Target, the large ribosomal subunit protein uL24 from an unclassified Planctomycetota bacterium: MKFKRGDKVVVIAGNNKGANGEILLVDRENGRVIVDGVNLRWKHRKSTDPQNPKGERVQEACSVHASNVMLLDPSTGKGTRKRPSSEG

Starting nanobody: QWQLVESGGGLVQAGGSLRLSCTASGFTSSEYLTGWYRQTAGNEREWVAFITSKGSFIYADSVKGRFTISRDNAKNTVYLQMNSLKPEDTAVYYCAAARFESGQDDDYWGQGTPVTVSS

Computed backbone of the complex, before any changes:
């Protein structure tokens, strides 16, 4: 697999193009990744408290297709196909 | 030292509900990616639901709409409310916290809590 948790990536295609962040989770079967701070969507969480029936808005991080991201080169700030030698 | 203690697993009929709890000690779980993996026999662990250090929620597609992750920061505890359970949800559920600051790939894991969903 091309990506692992902790990889710093930039989104190179799709609705989130230009965003960067760190890989949090990898869905190997579907070829998708969760990137910190990327593809965030607001959702309404239902309340189970009768004294606060409206609930609340929460932010959900949605996956992006792995083909739409590249490793981020820390020296240039651009996407790269080569894994940088010091990724930490 | 870091500890994660899970509870709430068990046997439940399909369509039923369970609530898992994970209490952290030795660290503040809200500062890290914290949540749940599950594992069936002979397979790799798969992630289920997580809360990021920035407060965003993450769900696997297979559980969206059925499972809800939450936390109570005063108790340093993360919960997984599992509704509309299916036999394919049968697994050992592991609480996990991921450290990104060190560059290490290893998550810190609890011992796991088994969940069996009968048809």
């Amino acid at each position: 697999m091309k990506f692992k948790r902790g990889d710093k990536v930039v989104v190179i295609a799709g609705n989130n193009k230009g965003a960067n962040g760190e890989i949090l989770l990898v869905d190997r079967e579907n070829g998708r990744v969760i990137v910190d701070g990327v593809n965030l969507r607001w959702k309404h969480r239902k309340s189970t408290d009768p004294q606060n029936p409206k609930g609340e808005r929460v932010q959900e991080a949605c996956s992006v297709h792995a083909s739409n991201v590249m490793l981020l080169d820390p020296s240039t700030g651009k996407g790269t196909r080569k894994r940088p030698s010091s990724e930490g | 030292q870091w500890q994660l203690v899970e509870s709430g697993g068990g046997l439940v009929q399909a369509g039923g509900s369970l609530r898992l709890s994970c209490t952290a000690s030795g660290f503040t779980s809200s500062e890290y990616l914290t949540g749940w993996y599950r594992q069936t026999a002979g397979n790799e662990r798969e992630w289920v639901a997580f809360i990021t250090s920035k407060g965003s929620f993450i769900y696997a597609d297979s559980v969206k709409g059925r499972f809800t992750i939450s936390r109570d920061n005063a108790k340093n505890t993360v919960y997984l409310q599992m509704n509309s359970l299916k036999p394919e949800d049968t697994a050992v559920y592991y609480c996990a916290a991921a450290r990104f600051e060190s560059g290490q790939d290893d998550d810190y894991w609890g011992q796991g809590t088994p969940v069996t969903v009968s048809s």

The site combined a hydrophobic patch, formed by target Leu24, Leu25 and Ile34, with a strand running from target Val58 to Ala61. Binder Leu33, Trp47, Phe50 and Ile58 covered the patch, while Phe57 and Tyr59 in CDR2 met the strand and target Arg45. Another target arginine, Arg5, touched binder Tyr37, Ala98, Phe100 and Asp107. Numbering is sequential along each chain and follows no antibody scheme.

All structures and effects here were computed, by predicting each complex and scoring its interface, rather than measured. Each variant was built on and compared with the baseline, the best design up to that point.

F50I+F57E, both in CDR2, gave a predicted loss. Binder Phe50 had rested on target Leu25, while Phe57 lay against target Arg45 and Val58 and paired its backbone with Gln59 and Ala61. The variant could not be placed reliably, so its new contacts were unknown, though losing the aromatic surfaces was a plausible cost.

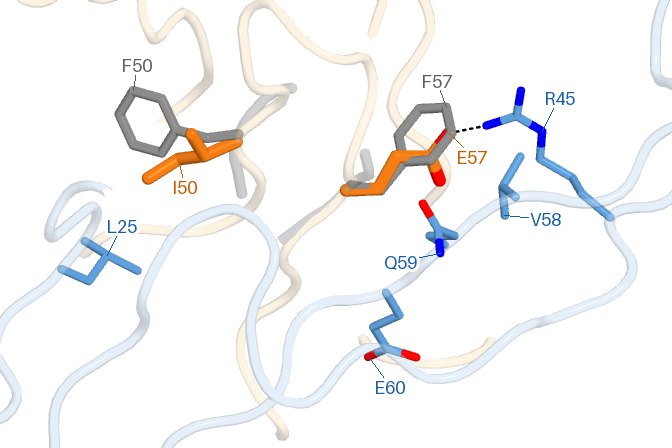
F50I+F57E, with old side chains in gray, new ones in orange, and target Leu25, Arg45 and Val58 to Glu60 in blue. Each close-up shows one of several predicted models, with close polar atoms joined by dashes; a bond that most other predictions lack is treated as absent in the text.

With Y59E, predicted affinity fell sharply. Binder Tyr59 had hydrogen-bonded to target Arg45 and leaned on Glu60. No dependable pose emerged for the variant. Glutamate could in principle pair with the arginine, but it lacks the ring and may have been repelled by Glu60.

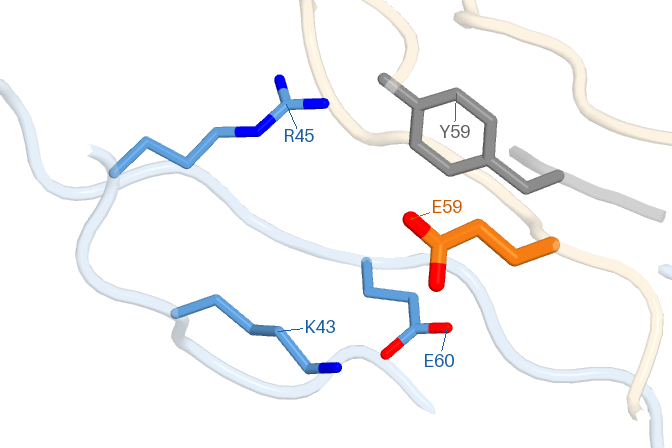
Y59E beside target Lys43, Arg45 and Glu60.

L33I+S56K brought a large predicted loss. Binder Leu33, in CDR1, had contacted target Leu24, whereas Ser56, in CDR2, only grazed target Leu40, Gln59 and Ala61. The new arrangement was uncertain, and either isoleucine's different branching or lysine's length and charge could have been responsible.

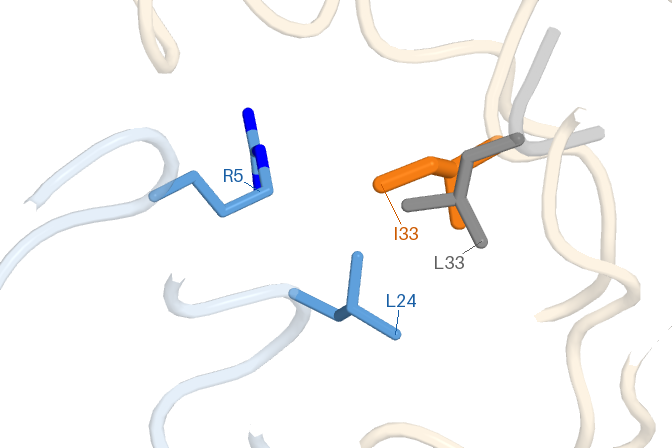
L33I near target Arg5 and Leu24.

F50I alone lowered predicted affinity steeply. The model gave no clear picture of what replaced the contact between binder Phe50 and target Leu25. Isoleucine is also hydrophobic, which suggested that the ring's reach or flat shape mattered as well.

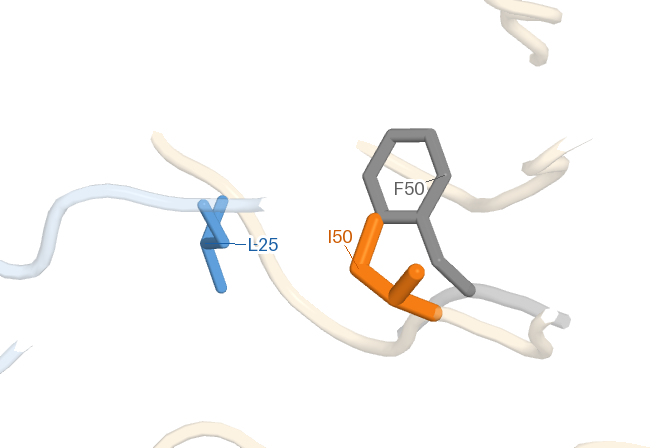
F50I next to target Leu25.

A98G, in CDR3, produced a predicted loss. Binder Ala98 had sat against target Arg5, and the glycine variant had no well-defined binding position. Removing the methyl group may have cost that contact or made the loop more flexible.

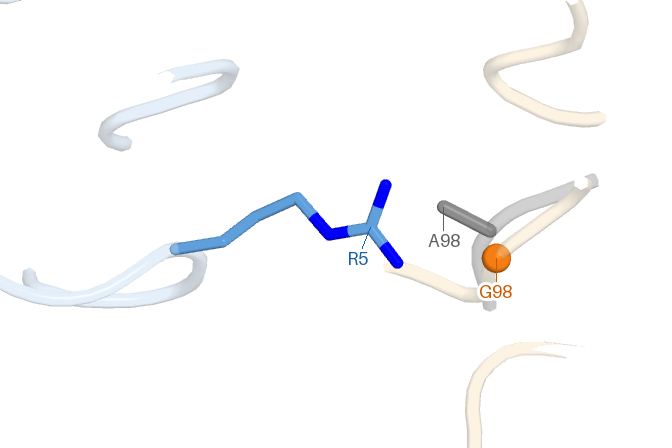
A98G with target Arg5.

Predicted affinity fell with F57I+A98Y. The changes removed the binder ring that met target Arg45 and Val58 and put a bulky tyrosine where alanine had touched target Arg5. Without a trustworthy structure, contacts could not show what each change contributed.

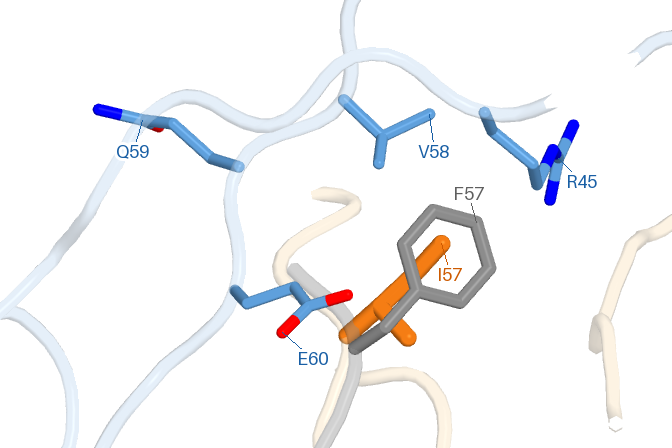
F57I among target Arg45, Val58, Gln59 and Glu60.

F57I by itself caused a large predicted loss. Its pose was unresolved, but isoleucine can still make backbone hydrogen bonds, so the likelier cost was the ring's packing against target Arg45 and Val58. The milder fall of the previous variant suggested that A98Y had partly compensated in that setting.

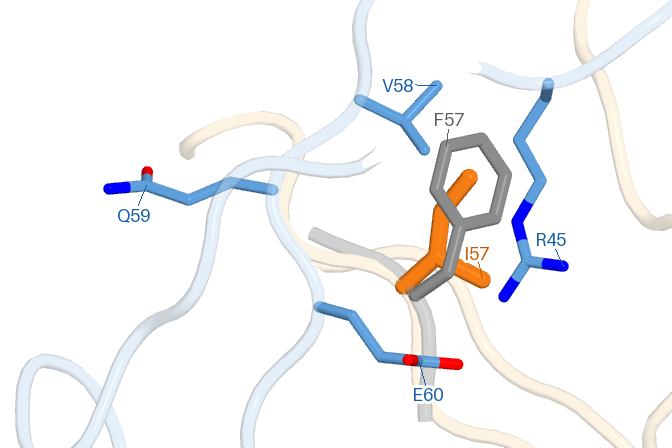
F57I as a single change, with target Arg45 and Val58 to Glu60.

T52S, in CDR2, came out as a predicted loss. Binder Thr52 had only brushed target Leu24, and the serine variant could not be positioned with confidence. The contacts did not explain this result.

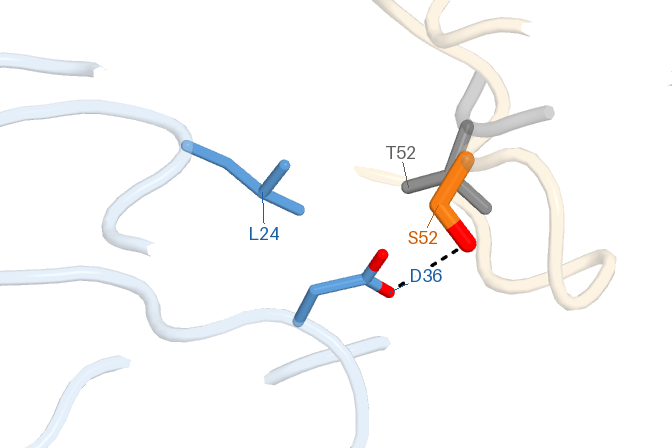
T52S near target Leu24 and Asp36.

For F50H+F57D, the predicted loss was large. Both binder phenylalanines gave way to polar residues, and the modelled placement was unreliable. Histidine probably suited target Leu25 less well, while a short, charged aspartate offered little surface for target Val58 or the stem of Arg45.

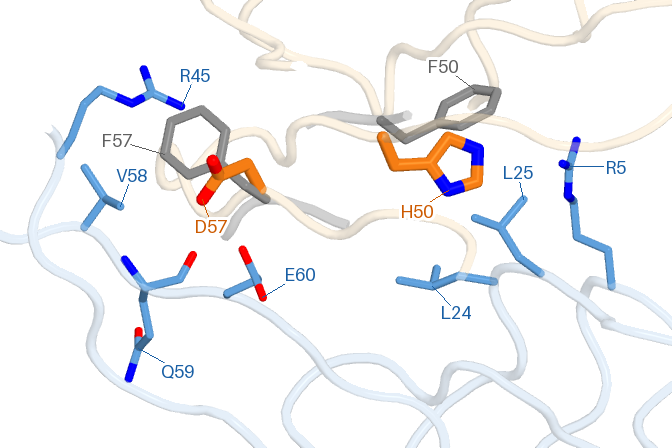
F50H+F57D laid onto the baseline's pose, with target residues including Leu25, Arg45 and Val58.

L33I+T52I sent predicted affinity far down. Both original binder residues had been near target Leu24, with Leu33 making the firmer contact, and their replacements could not be located reliably. L33I had now appeared in two large predicted losses, but never alone, so its share remained uncertain.

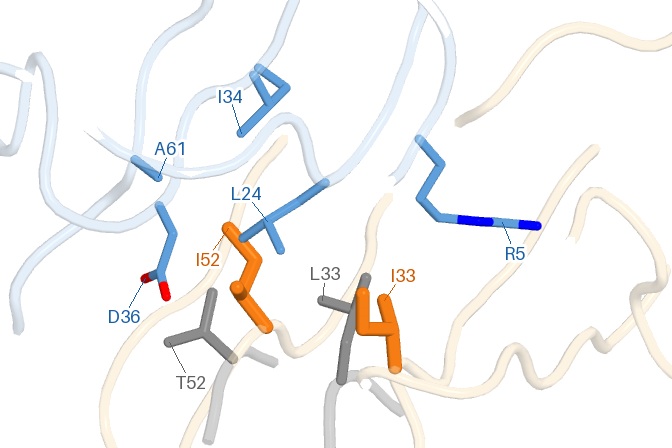
L33I+T52I with target Arg5, Leu24, Ile34, Asp36 and Ala61.

F50L+S56G led to a predicted loss. It replaced the binder ring on target Leu25 and removed the serine side chain near target Gln59 and Ala61. With no settled pose, poorer packing and a looser CDR2 were both possible explanations.

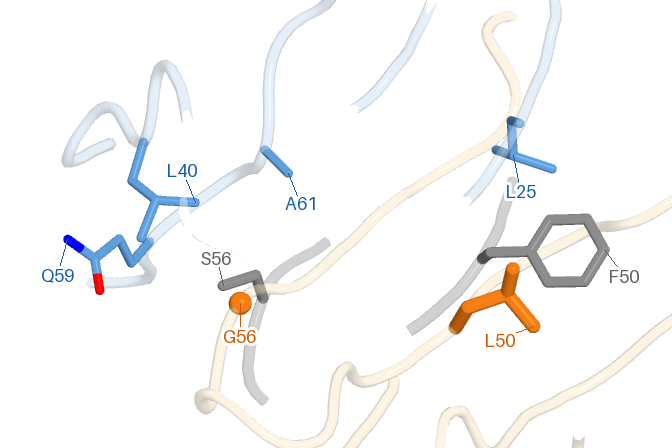
F50L+S56G alongside target Leu25, Leu40, Gln59 and Ala61.

Under L33D, predicted affinity fell heavily. Binder Leu33 had made a nonpolar contact with target Leu24. The aspartate's position was unclear, but burying a charge against leucine would mean shedding water with little in return, a likely reason for the fall.

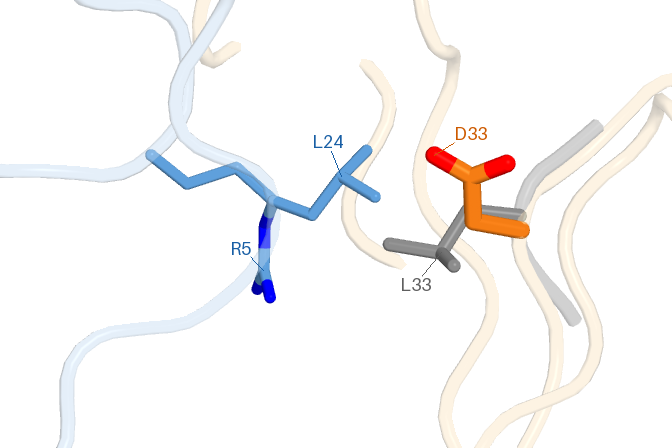
L33D beside target Arg5 and Leu24.

D106F, in CDR3, gave a predicted gain and replaced the starting design as the baseline. Binder Asp106 had made no consistent target contact, whereas Phe106 packed against target Arg5, and binder Gln104 gained a backbone hydrogen bond to the same arginine. In exchange, Arg5 lost its hydrogen bond to binder Tyr37, its contact with Ala98 and its salt bridge to Asp107. Aromatic rings pack well against arginine's flat charged group, and the new arrangement apparently outweighed the old.

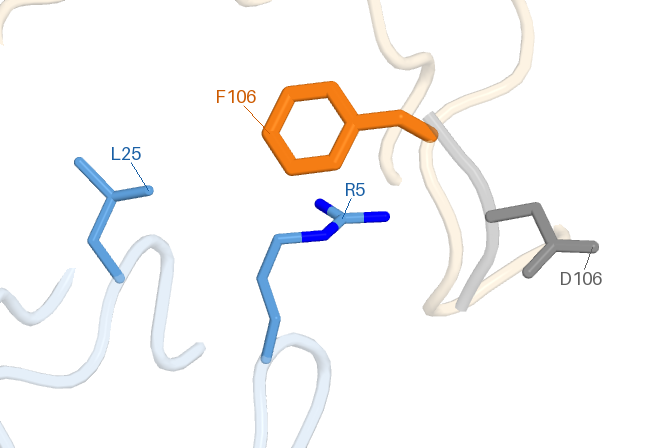
D106F with target Arg5 and Leu25.

Predicted affinity rose with S56V, which was carried forward alongside D106F. In the baseline, binder Ser56 had only skimmed target Leu40 and Gln59, but Val56 sat against Gln59, Glu60 and Ala61. Valine is compact and favors extended backbones, so it probably both filled space and suited the strand pairing next door at binder Phe57.

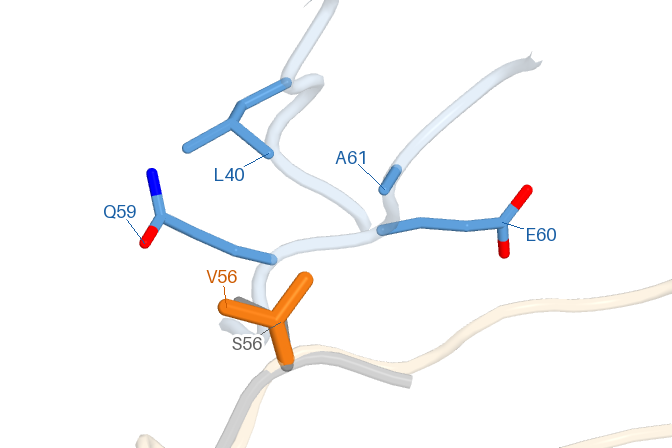
S56V near target Leu40, Gln59, Glu60 and Ala61.

F100Y+E101Y, in CDR3, yielded a predicted gain, and both changes joined the baseline. Just before this, binder Phe100 and Glu101 had each made only glancing contact with target Glu22. Tyr100 now rested on target Leu24, while Tyr101 lay against target Lys8 and Glu22 and formed a backbone hydrogen bond to the latter. Binder Leu33 also recovered its contact with Leu24, which had lapsed along the way, and binder Glu46 no longer sat close to the like-charged target Glu29. Trading an acid near Glu22 for a broad ring may have helped, although neither change was tested alone.

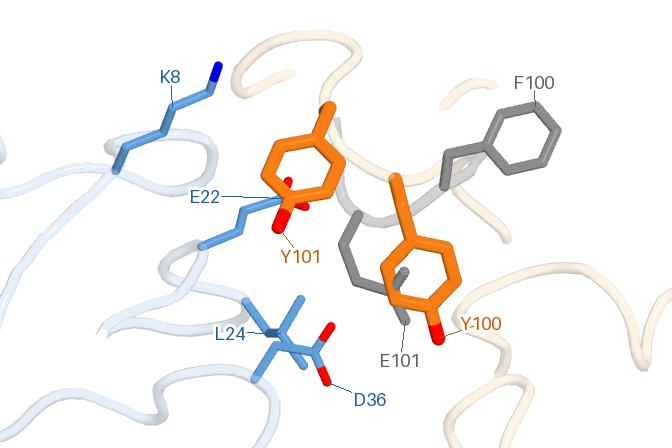
F100Y+E101Y, with the earlier binder laid onto the variant's pose beside target Lys8, Glu22, Leu24 and Asp36.

F50L+G103A resulted in a predicted loss, leaving the baseline as it was. Binder Leu50 still touched target Leu25, and Ala103, in CDR3, kept glycine's backbone hydrogen bond to target Arg5. The differences lay elsewhere: binder Leu33 and Tyr100 came off target Leu24, while Tyr101 picked up that contact and lost its hydrogen bond to target Glu22. Either change might have shifted the loops.

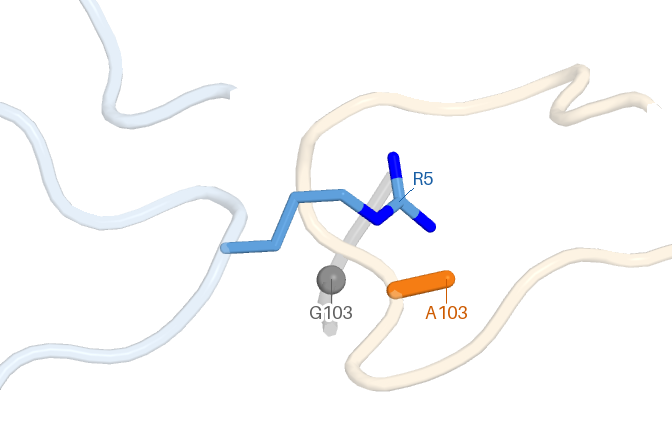
G103A next to target Arg5.

The best design overall carried D106F+S56V+F100Y+E101Y, with a confidently modelled interface and a large predicted gain over the start: QWQLVESGGGLVQAGGSLRLSCTASGFTSSEYLTGWYRQTAGNEREWVAFITSKGVFIYADSVKGRFTISRDNAKNTVYLQMNSLKPEDTAVYYCAAARYYSGQDFDYWGQGTPVTVSS

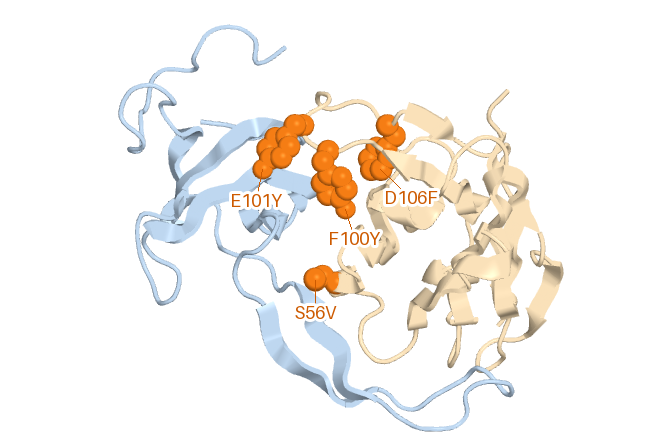
The whole final complex, with the target in pale blue, the binder in pale orange and the side chains that differ from the start as orange spheres.

The predictions favored a binder that covered target Leu24, Leu25 and Ile34 with well-fitting nonpolar side chains. That meant leucine at binder position 33 and phenylalanine at 50, supported by Trp47 and Ile58, which were never varied. Along target Val58 to Ala61, they favored a compact valine at 56 and aromatic rings at 57 and 59, with backbone pairing at 57.

In CDR3, the preferred arrangement met target Arg5 with phenylalanine at 106 and backbone hydrogen bonds involving binder residues 103 to 105. Tyrosines at 100 and 101, taken as a pair, reached target Leu24, Lys8 and Glu22.

The changes to avoid, by these predictions, were acidic residues at binder positions 33, 57 or 59, loss of the phenyl ring at 50 or 57 even to another hydrophobic residue, and trimming Thr52 or Ala98 in the starting design. The predicted gains came from adding nonpolar or aromatic surface where contact had been slight, while leaving the established packing residues in place.